Side-chain changes in a nanobody modelled against a DUF5678 domain-containing protein

The starting design was a nanobody of 118 residues, modelled with its three binding loops (CDRs) and one face of its framework against the helices and an extended stretch of the target. That target was a DUF5678 domain-containing protein, or possibly one domain of it, from unclassified Candidatus Bathyarchaeota. All structures, and all judgements of whether a change helped, harmed or preserved binding, came from computation rather than measurement.

Target sequence: METEMVRSLARDSKWLTENYEKIQNSGNKVVVIKNEEVILETEDYEEMLALLEERNEDPAFLVIEVVPPKDAAFIL

Starting design: QVQLVESGGGLVQPGGSLRLSCAASGFTISNARINWYRQVPGQGLEWVTSILGGDYTIYADSVKGRFTVSRDNPKSTVSLQMNSLKPEDTGVYYCMALIGLGGFSLHWGQGTQVTVSS

Computed backbone of the complex, before any changes:
């Protein structure tokens, strides 16, 4: 089962996994990945969703993750 | 071995309700992104809803206000409560998990048929 949406999610999830350490900073952040690039970092999901709507971005196509800071225990 | 198994589909009249379940095994669902898609025969997949990390939810406009997705971590299940069902909600409903940390993998369930017809 494959659509453009599923392909985008697969590509960007792989990119996030491979680049995880580069993305980790201070504090927990909600991070949005599109086309192998971080396009937003926000404090919470509500802010992220509001900004995506403003930008006319469809969250169904985007990888969205909470990324803990480097100094927190990392849990896989 | 990662598996997802959907259940709860069936035949229901317009205006009725169904509750779908996606039972997960082989991974921890607590922070995984779980997505629901549906497919009408002869058409592509349509995204319905996702439950994100932190249990935040997003919905397609066509189901917003009528469908509710939720996660039960002790039971390793994600549920899709479907209310005020319409004939256009008819299709095969699939759950899909993105399991990214430590290696990407994408896993689908087998699907469960939902038919809304009088």
């Amino acid at each position: 089962m494959e659509t453009e949406m599923v392909r985008s999610l697969a590509r960007d999830s792989k990119w996030l996994t491979e680049n995880y350490e580069k993305i980790q900073n201070s504090g927990n952040k909600v991070v949005v990945i599109k086309n192998e690039e971080v396009i937003l970092e926000t404090e919470d999901y509500e802010e992220m969703l509001a900004l995506l709507e403003e930008r006319n971005e469809d969250p169904a196509f985007l990888v969205i993750e909470v990324v803990p800071p480097k100094d927190a225990a990392f849990i896989l | 071995q990662v598996q997802l198994v959907e259940s709860g589909g069936g035949l229901v009249q317009p205006g009725g309700s169904l509750r779908l379940s996606c039972a997960a095994s082989g991974f921890t669902i607590s922070n995984a992104r779980i997505n629901w898609y549906r497919q009408v025969p002869g058409q592509g997949l349509e995204w319905v809803t996702s439950i994100l990390g932190g249990d935040y939810t997003i919905y397609a406009d066509s189901v917003k206000g009528r469908f509710t997705v939720s996660r039960d971590n002790p039971k390793s299940t994600v549920s899709l409560q479907m209310n005020s069902l319409k004939p256009e909600d008819t299709g095969v409903y699939y759950c899909m998990a993105l399991i990214g940390l430590g290696g990407f993998s994408l896993h689908w369930g087998q699907g469960t048929q939902v038919t809304v017809s009088s």

Numbering ran sequentially along each chain, without an antibody scheme. The binder's framework residues Tyr37, Leu45, Trp47, Tyr94 and Trp108 lay mainly against the target's N-terminal region. Its CDR3 followed the target helix from Leu9 to Tyr20, CDR2 rested around Tyr45, Leu49, Pro59 and Ile64, and Arg33 in CDR1 hydrogen-bonded to the target backbone. Each mutant was built on the best design so far and compared with it, and its changes were kept only if predicted binding improved.

The first mutant changed Tyr56 to Leu in CDR2 and Gly103 to Thr in CDR3. Tyr56 had rested on the target's Tyr45, while Gly103 only grazed Thr17. The predicted interface was about as good as before. Leu56 touched Tyr45 and Leu49, suggesting that an aliphatic group could replace the ring, and Thr103 remained peripheral. The binder's Phe104 gained a backbone hydrogen bond to Thr17 and its Leu106 reached Ala10, without net benefit.

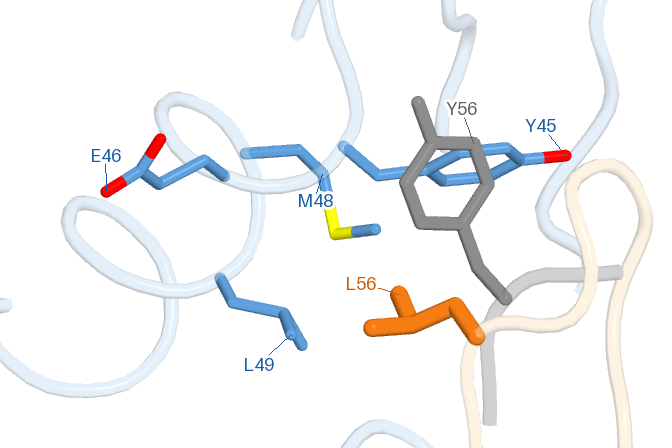
Tyr56 to Leu beside target Tyr45, Glu46, Met48 and Leu49, with the old side chain gray, the new one orange and target residues blue. Only one of the repeated predictions is pictured each time, with dashes for its possible hydrogen bonds; the text counts only contacts that most of the models share.

Tyr56 to Leu was next combined with Leu101 to Asn and Phe104 to Leu. In CDR3, Leu101 had covered the target's Tyr20, and Phe104 its Ala10, Ser13 and Lys14. The changes were expected to leave the complex about as stable. Leu56 touched Leu49, Asn101 found no steady partner, and Leu104 settled against Ser13, Leu16, Val63 and Glu65, with a backbone hydrogen bond to Thr17. This repacking may have offset the lost contacts, which included that of the binder's Leu98 with Leu9.

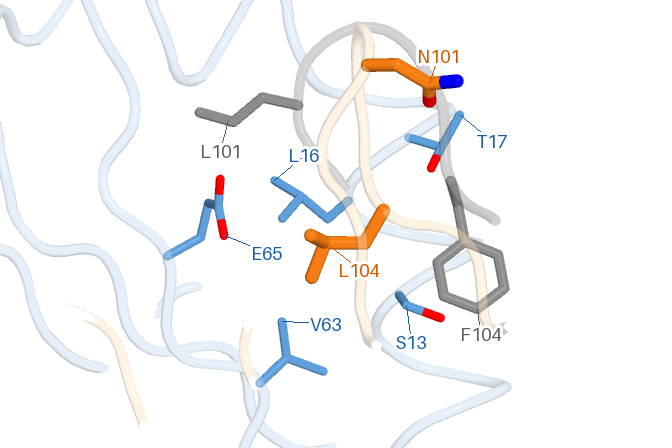
Phe104 to Leu and Leu101 to Asn near target Ser13, Leu16, Thr17, Val63 and Glu65, with the old binder laid onto the new pose.

Ile58 to Lys altered a CDR2 residue that lay on the target's Leu49 and Pro59. For predicted binding, the change was detrimental. No reliable pose emerged, probably because a charged amine is costly to bury against two nonpolar side chains.

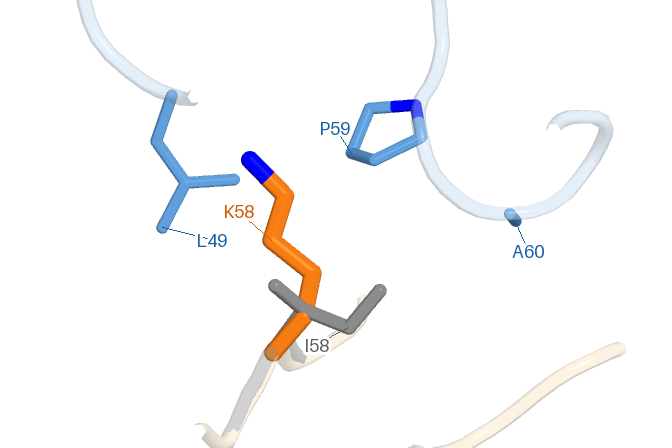
Ile58 to Lys, laid onto the earlier pose, near target Leu49, Pro59 and Ala60.

Another mutant paired Arg33 to Leu with Phe104 to Glu. Arg33 had hydrogen-bonded to the backbone of the target's Pro59 and Leu62, and Phe104 had lain along the helix around Ser13. The pair was predicted to lower affinity, and the binder could not be placed with confidence. Leucine cannot form side-chain hydrogen bonds, and glutamate puts a charge where a ring had been, so either could have been responsible.

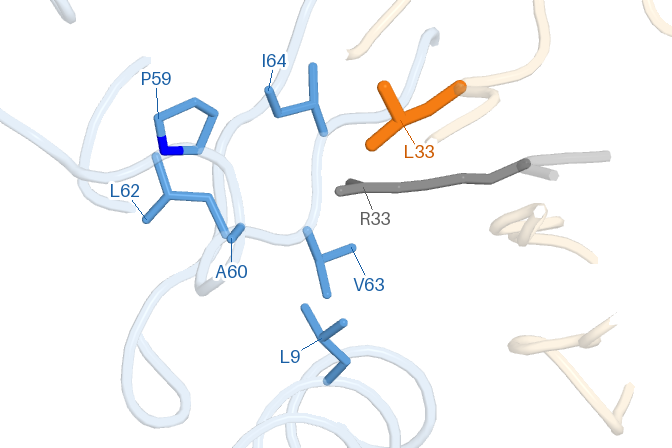
Arg33 to Leu near target Pro59, Ala60, Leu62 and Ile64.

Gly100 to His added a side chain in CDR3, where only the backbone had hydrogen-bonded to the target's Thr17. The change strengthened modelled binding and was carried forward. His100 made its own hydrogen bond to Thr17, although the binder's Leu98 lost contact with Leu9. A side chain able to reach the helix, together with a less flexible loop, may explain the gain.

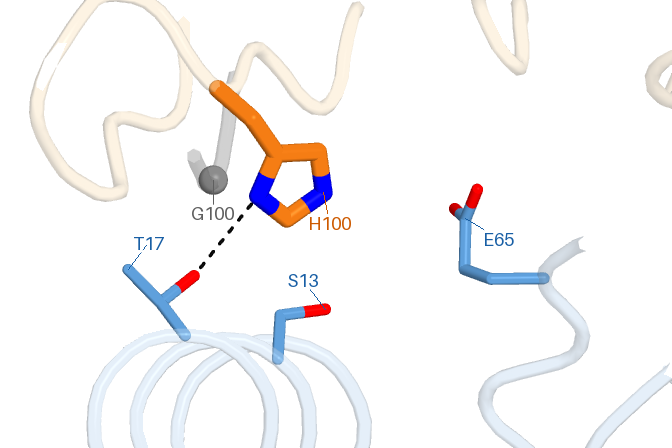
Gly100 to His near target Ser13, Thr17 and Glu65.

On this His100 background, Arg33 to Leu was joined by Tyr56 to Asn and Leu106 to Met. Arg33 had bonded to the target backbone, Tyr56 had spanned Tyr45, Glu46 and Leu49, and Leu106 in CDR3 had touched Ala10. The predicted interface was far poorer, with no dependable pose. Losing both the hydrogen bonds at 33 and the ring at 56 was a plausible cause, though no change was isolated.

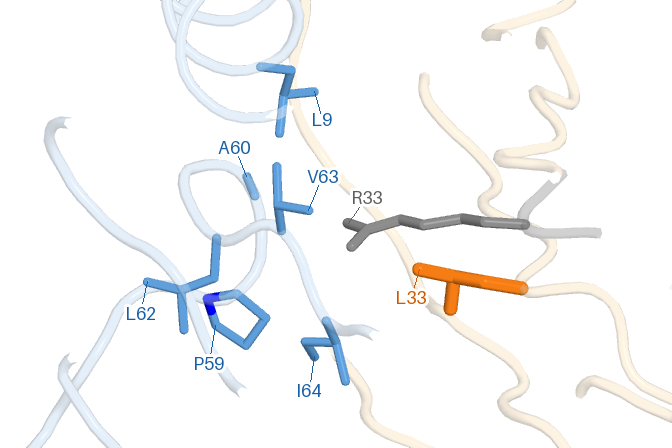
Arg33 to Leu beside target Leu9, Pro59, Leu62 and Val63.

Tyr56 to Phe and Phe104 to Asn removed a hydroxyl beside the target's Tyr45, Glu46 and Leu49, and a ring from its Ala10, Ser13, Lys14 and Thr17. The complex was expected to be essentially unchanged in strength. Phe56 kept the same partners, suggesting that the hydroxyl was dispensable. Asn104 made no lasting contact, but new interactions may have compensated: His100 bonded to Ser13 and touched Leu16, and Arg33 bonded to the Ala60 backbone.

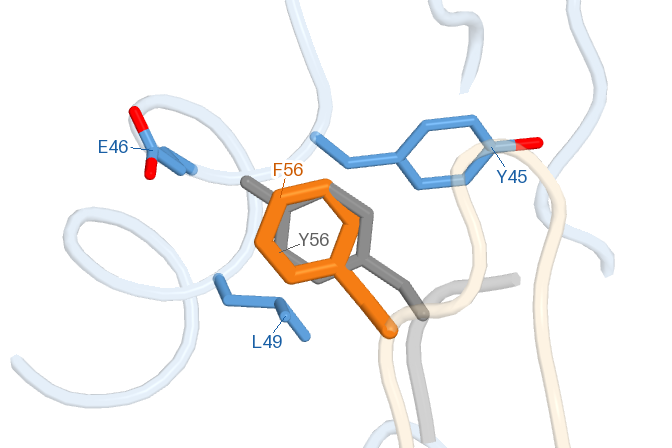
Tyr56 to Phe against target Tyr45, Glu46 and Leu49.

Tyr56 to Asp came with Leu98 to Tyr and Leu106 to Val. Tyr56 had covered the target's Tyr45, Glu46 and Leu49, while in CDR3 Leu98 had brushed Ser13 and Leu106 had met Ala10. For computed binding, the combination was severely detrimental, and its placement was uncertain. Aspartate may have been repelled by Glu46, although crowding by Tyr98 or the shorter reach of Val106 could also have contributed.

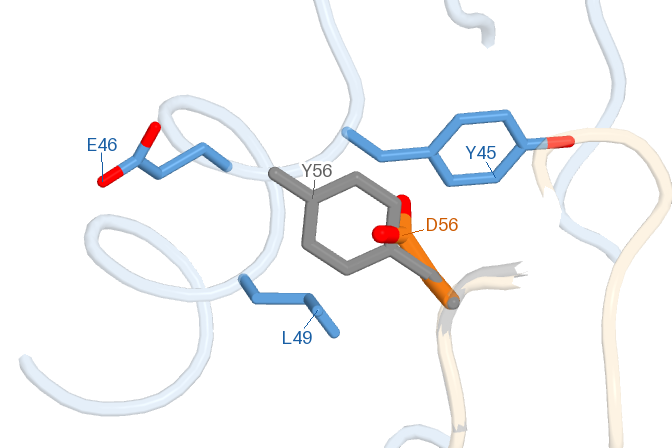
Tyr56 to Asp, laid onto the earlier pose, near target Tyr45, Glu46 and Leu49.

Leu52 to Gln placed an amide where the binder's CDR2 had pressed against the target's Tyr45. This mutant was predicted to lower affinity sharply, and it yielded no trustworthy pose. Since the two residues are broadly similar in size, the site probably required nonpolar character.

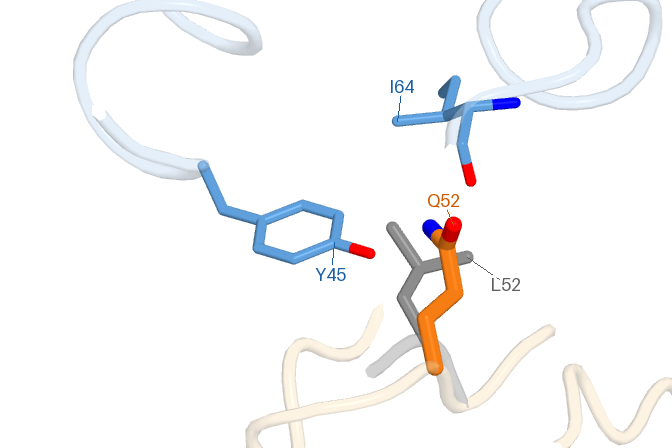
Leu52 to Gln, laid onto the earlier pose, near target Tyr45 and Ile64.

Tyr56 to Pro replaced the ring lying across the target's Tyr45, Glu46 and Leu49. The change weakened modelled binding. Pro56 reached only Tyr45, although the binder's Ile58 picked up Leu49. Proline probably covered too little of this surface and may also have strained the loop.

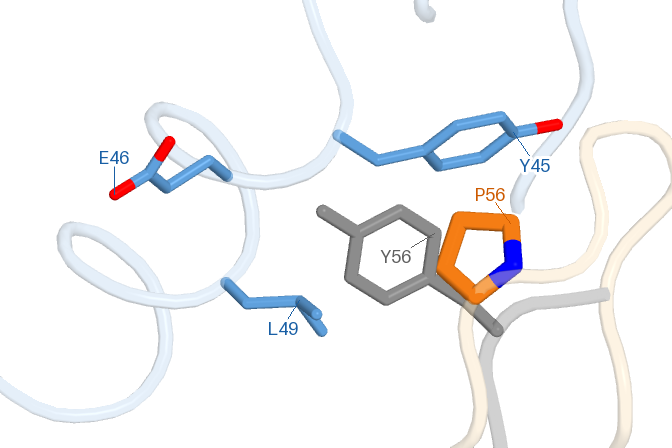
Tyr56 to Pro near target Tyr45, Glu46 and Leu49.

A further mutant combined Arg33 to His, Gly53 to Asn and Tyr56 to Val. Arg33 had held the backbone of the target's Pro59 and Leu62, Gly53 in CDR2 had skimmed Tyr45, and Tyr56 had covered that residue with Glu46 and Leu49. The predicted interface was poorer, and the binder shifted. His33 bonded to Tyr45 and the Ile64 backbone, the Asn53 backbone bonded to Tyr45, and Val56 touched only Tyr45. Framework contacts rearranged and Ile58 left Pro59, so the new bonds apparently did not repay the disturbed packing.

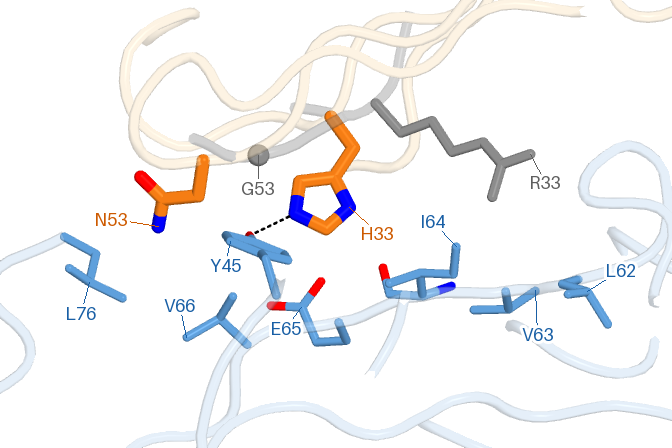
Arg33 to His and Gly53 to Asn near target Tyr45, Leu62 and Ile64.

Leu52 to His, His100 to Leu and Phe104 to Glu respectively altered contacts with the target's Tyr45, its Thr17, and the helix from Ala10 to Thr17. Together they were expected to weaken the complex greatly, and no convincing pose was found. Added polarity at 52 would fit the glutamine result, but the lost hydrogen bond at 100 and the charge at 104 were also possible causes.

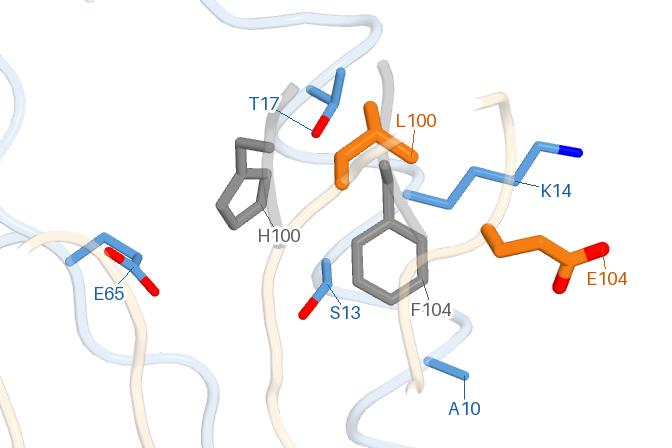
Phe104 to Glu and His100 to Leu, laid onto the earlier pose, near target Ser13, Lys14, Thr17 and Glu65.

Phe104 to Leu was then made alone, at the ring touching the target's Ala10, Ser13, Lys14 and Thr17. For predicted binding it was detrimental, leaving the pose unresolved. Leucine and asparagine had both been tolerated here alongside other changes, so the effect seemed to depend on context, and the contacts did not explain it.

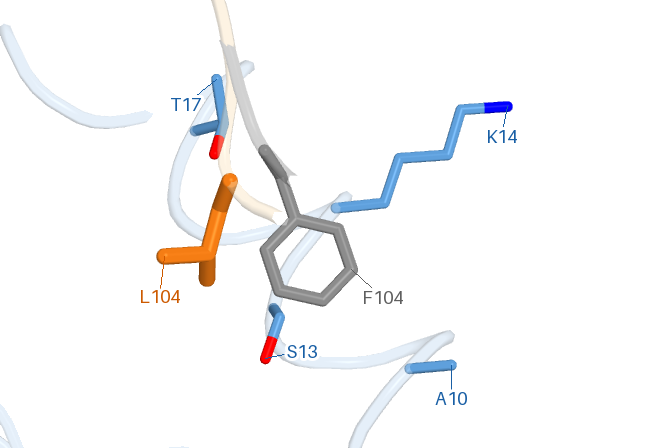
Phe104 to Leu near target Ala10, Ser13, Lys14 and Thr17.

Arg33 to Gln was paired with Ile58 to Phe. Arg33 had bonded to the backbone of the target's Pro59 and Leu62, and Ile58 had rested on Pro59. The mutant was predicted to enhance affinity and became the best design so far. Gln33 bonded to the backbone of Leu62 and Ile64, while Phe58 spread over Leu49, Pro59 and Ile64. The binder's Trp47 also reached Pro59, its Leu52 met Ile64, and its Tyr56 bonded to Glu46. An amide suited to exposed backbone and a ring filling a nonpolar patch could both have helped.

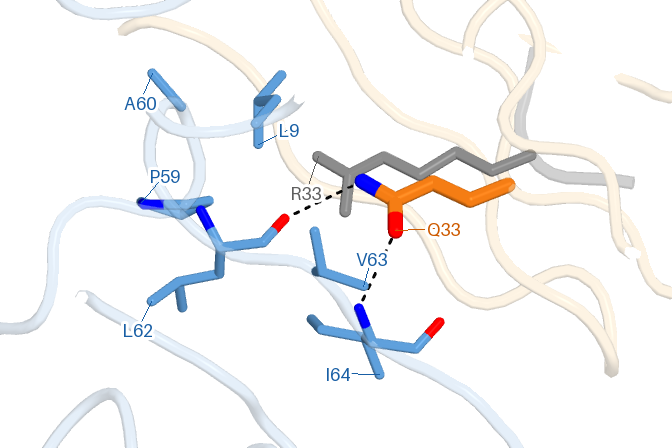
Arg33 to Gln near target Pro59, Leu62, Val63 and Ile64.

Asp55 to Gly, Leu98 to Ile and His100 to Arg followed. Asp55 in CDR2 had no steady partner, while Leu98 now lay on the target's Val63 and His100 on its Tyr20. The changes strengthened modelled binding, and all were kept. Gly55 still made no steady contact, and Ile98 and Arg100 inherited the same partners, while the binder's Leu45 left Met1 and its Tyr56 stopped packing against Glu46. The contacts did not explain the gain, though a more positive binder might suit this acidic target.

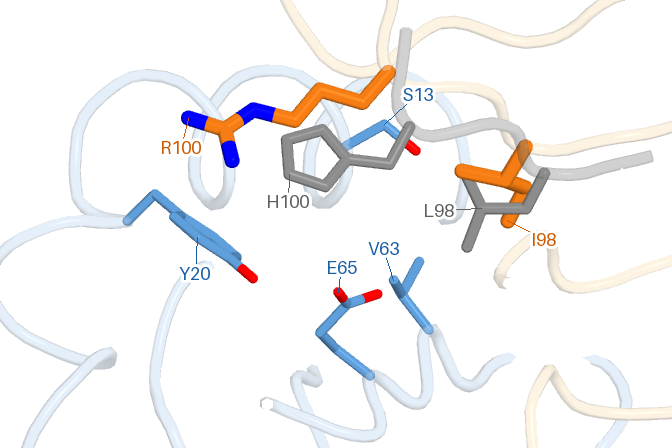
Leu98 to Ile and His100 to Arg near target Ser13, Tyr20, Val63 and Glu65.

Arg100 to Asn and Leu106 to Phe altered the CDR3 residues resting, respectively, on the target's Tyr20 and on its Leu9 and Ala10. The predicted interface was much poorer. Asn100 had no stable contact, Phe106 touched Val6 and Ala10 but not Leu9, and Ile98 lost Val63. Asparagine may have been too short for Tyr20, or the new ring may have displaced the loop.

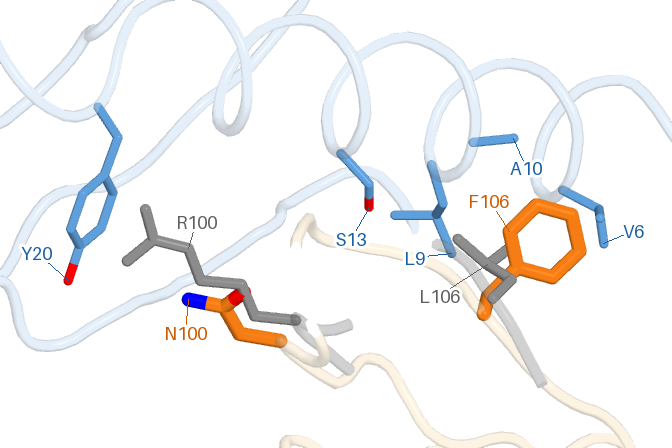
Leu106 to Phe and Arg100 to Asn near target Val6, Leu9, Ala10 and Tyr20.

Gly102 to Asn, Phe104 to Tyr and Leu106 to Asp all fell in CDR3. Gly102 had grazed the target's Thr17, Leu106 had covered Leu9 and Ala10, and Phe104 had lain among Ser13, Leu16, Thr17, Tyr20 and Glu65. The complex was expected to be much weaker. Tyr104 kept its contacts and added a hydrogen bond to Glu65, and Arg100 gained one to Tyr20, but Asn102 found no steady partner and Asp106 retained only Ala10. A carboxylate on that nonpolar patch was a likely cause, though it was not tested alone.

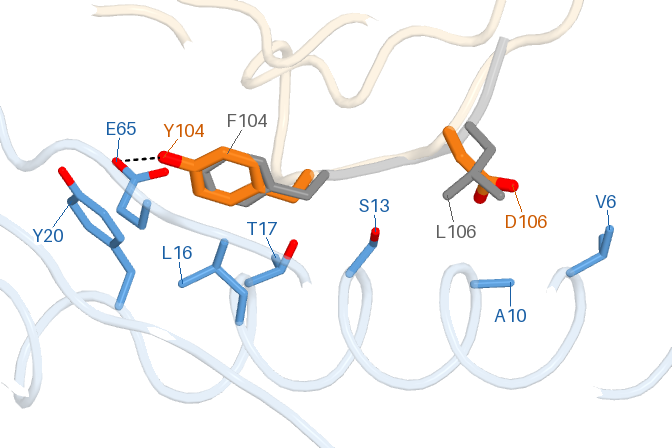
Phe104 to Tyr and Leu106 to Asp near target Ala10, Thr17, Tyr20 and Glu65.

The best design overall carried Arg33 to Gln, Asp55 to Gly, Ile58 to Phe, Leu98 to Ile and Gly100 to Arg, the last by way of histidine. It was predicted to bind far better than the starting design, with moderate confidence in the modelled interface.

Final design: QVQLVESGGGLVQPGGSLRLSCAASGFTISNAQINWYRQVPGQGLEWVTSILGGGYTFYADSVKGRFTVSRDNPKSTVSLQMNSLKPEDTGVYYCMAIIRLGGFSLHWGQGTQVTVSS

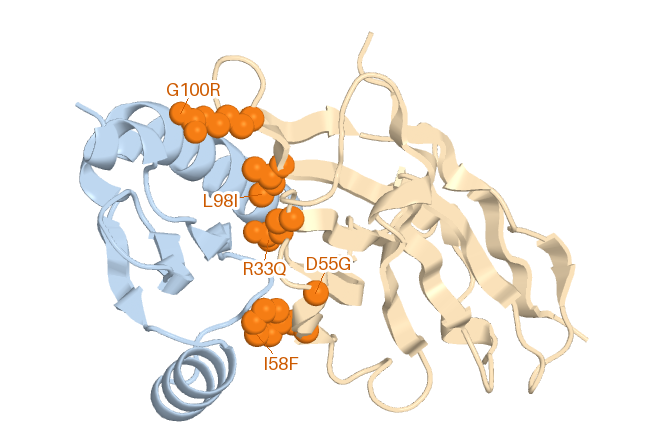
The whole final complex, with the target pale blue, the binder pale orange and side chains differing from the start as orange spheres.

The predictions favored a binder that covered the target's nonpolar surfaces while hydrogen-bonding to its backbone. That meant glutamine at 33 for the backbone of Leu62 and Ile64, leucine at 52 against Ile64, a ring or leucine at 56 near Tyr45, and phenylalanine at 58 over the target's Leu49, Leu52, Pro59 and Ile64. In CDR3 they favored isoleucine at 98 on Val63, arginine or histidine at 100 by Tyr20, phenylalanine at 104 along the helix, and leucine at 106 on Leu9 and Ala10. The unchanged framework residues Tyr37, Leu45, Trp47 and Trp108 completed the interface, chiefly around the target's first helix. Single changes argued against glutamine at 52, proline at 56, lysine at 58 and, in one background, leucine at 104. Combined changes argued, less firmly, against leucine at 33, asparagine at 100 and acidic side chains at 56, 104 and 106.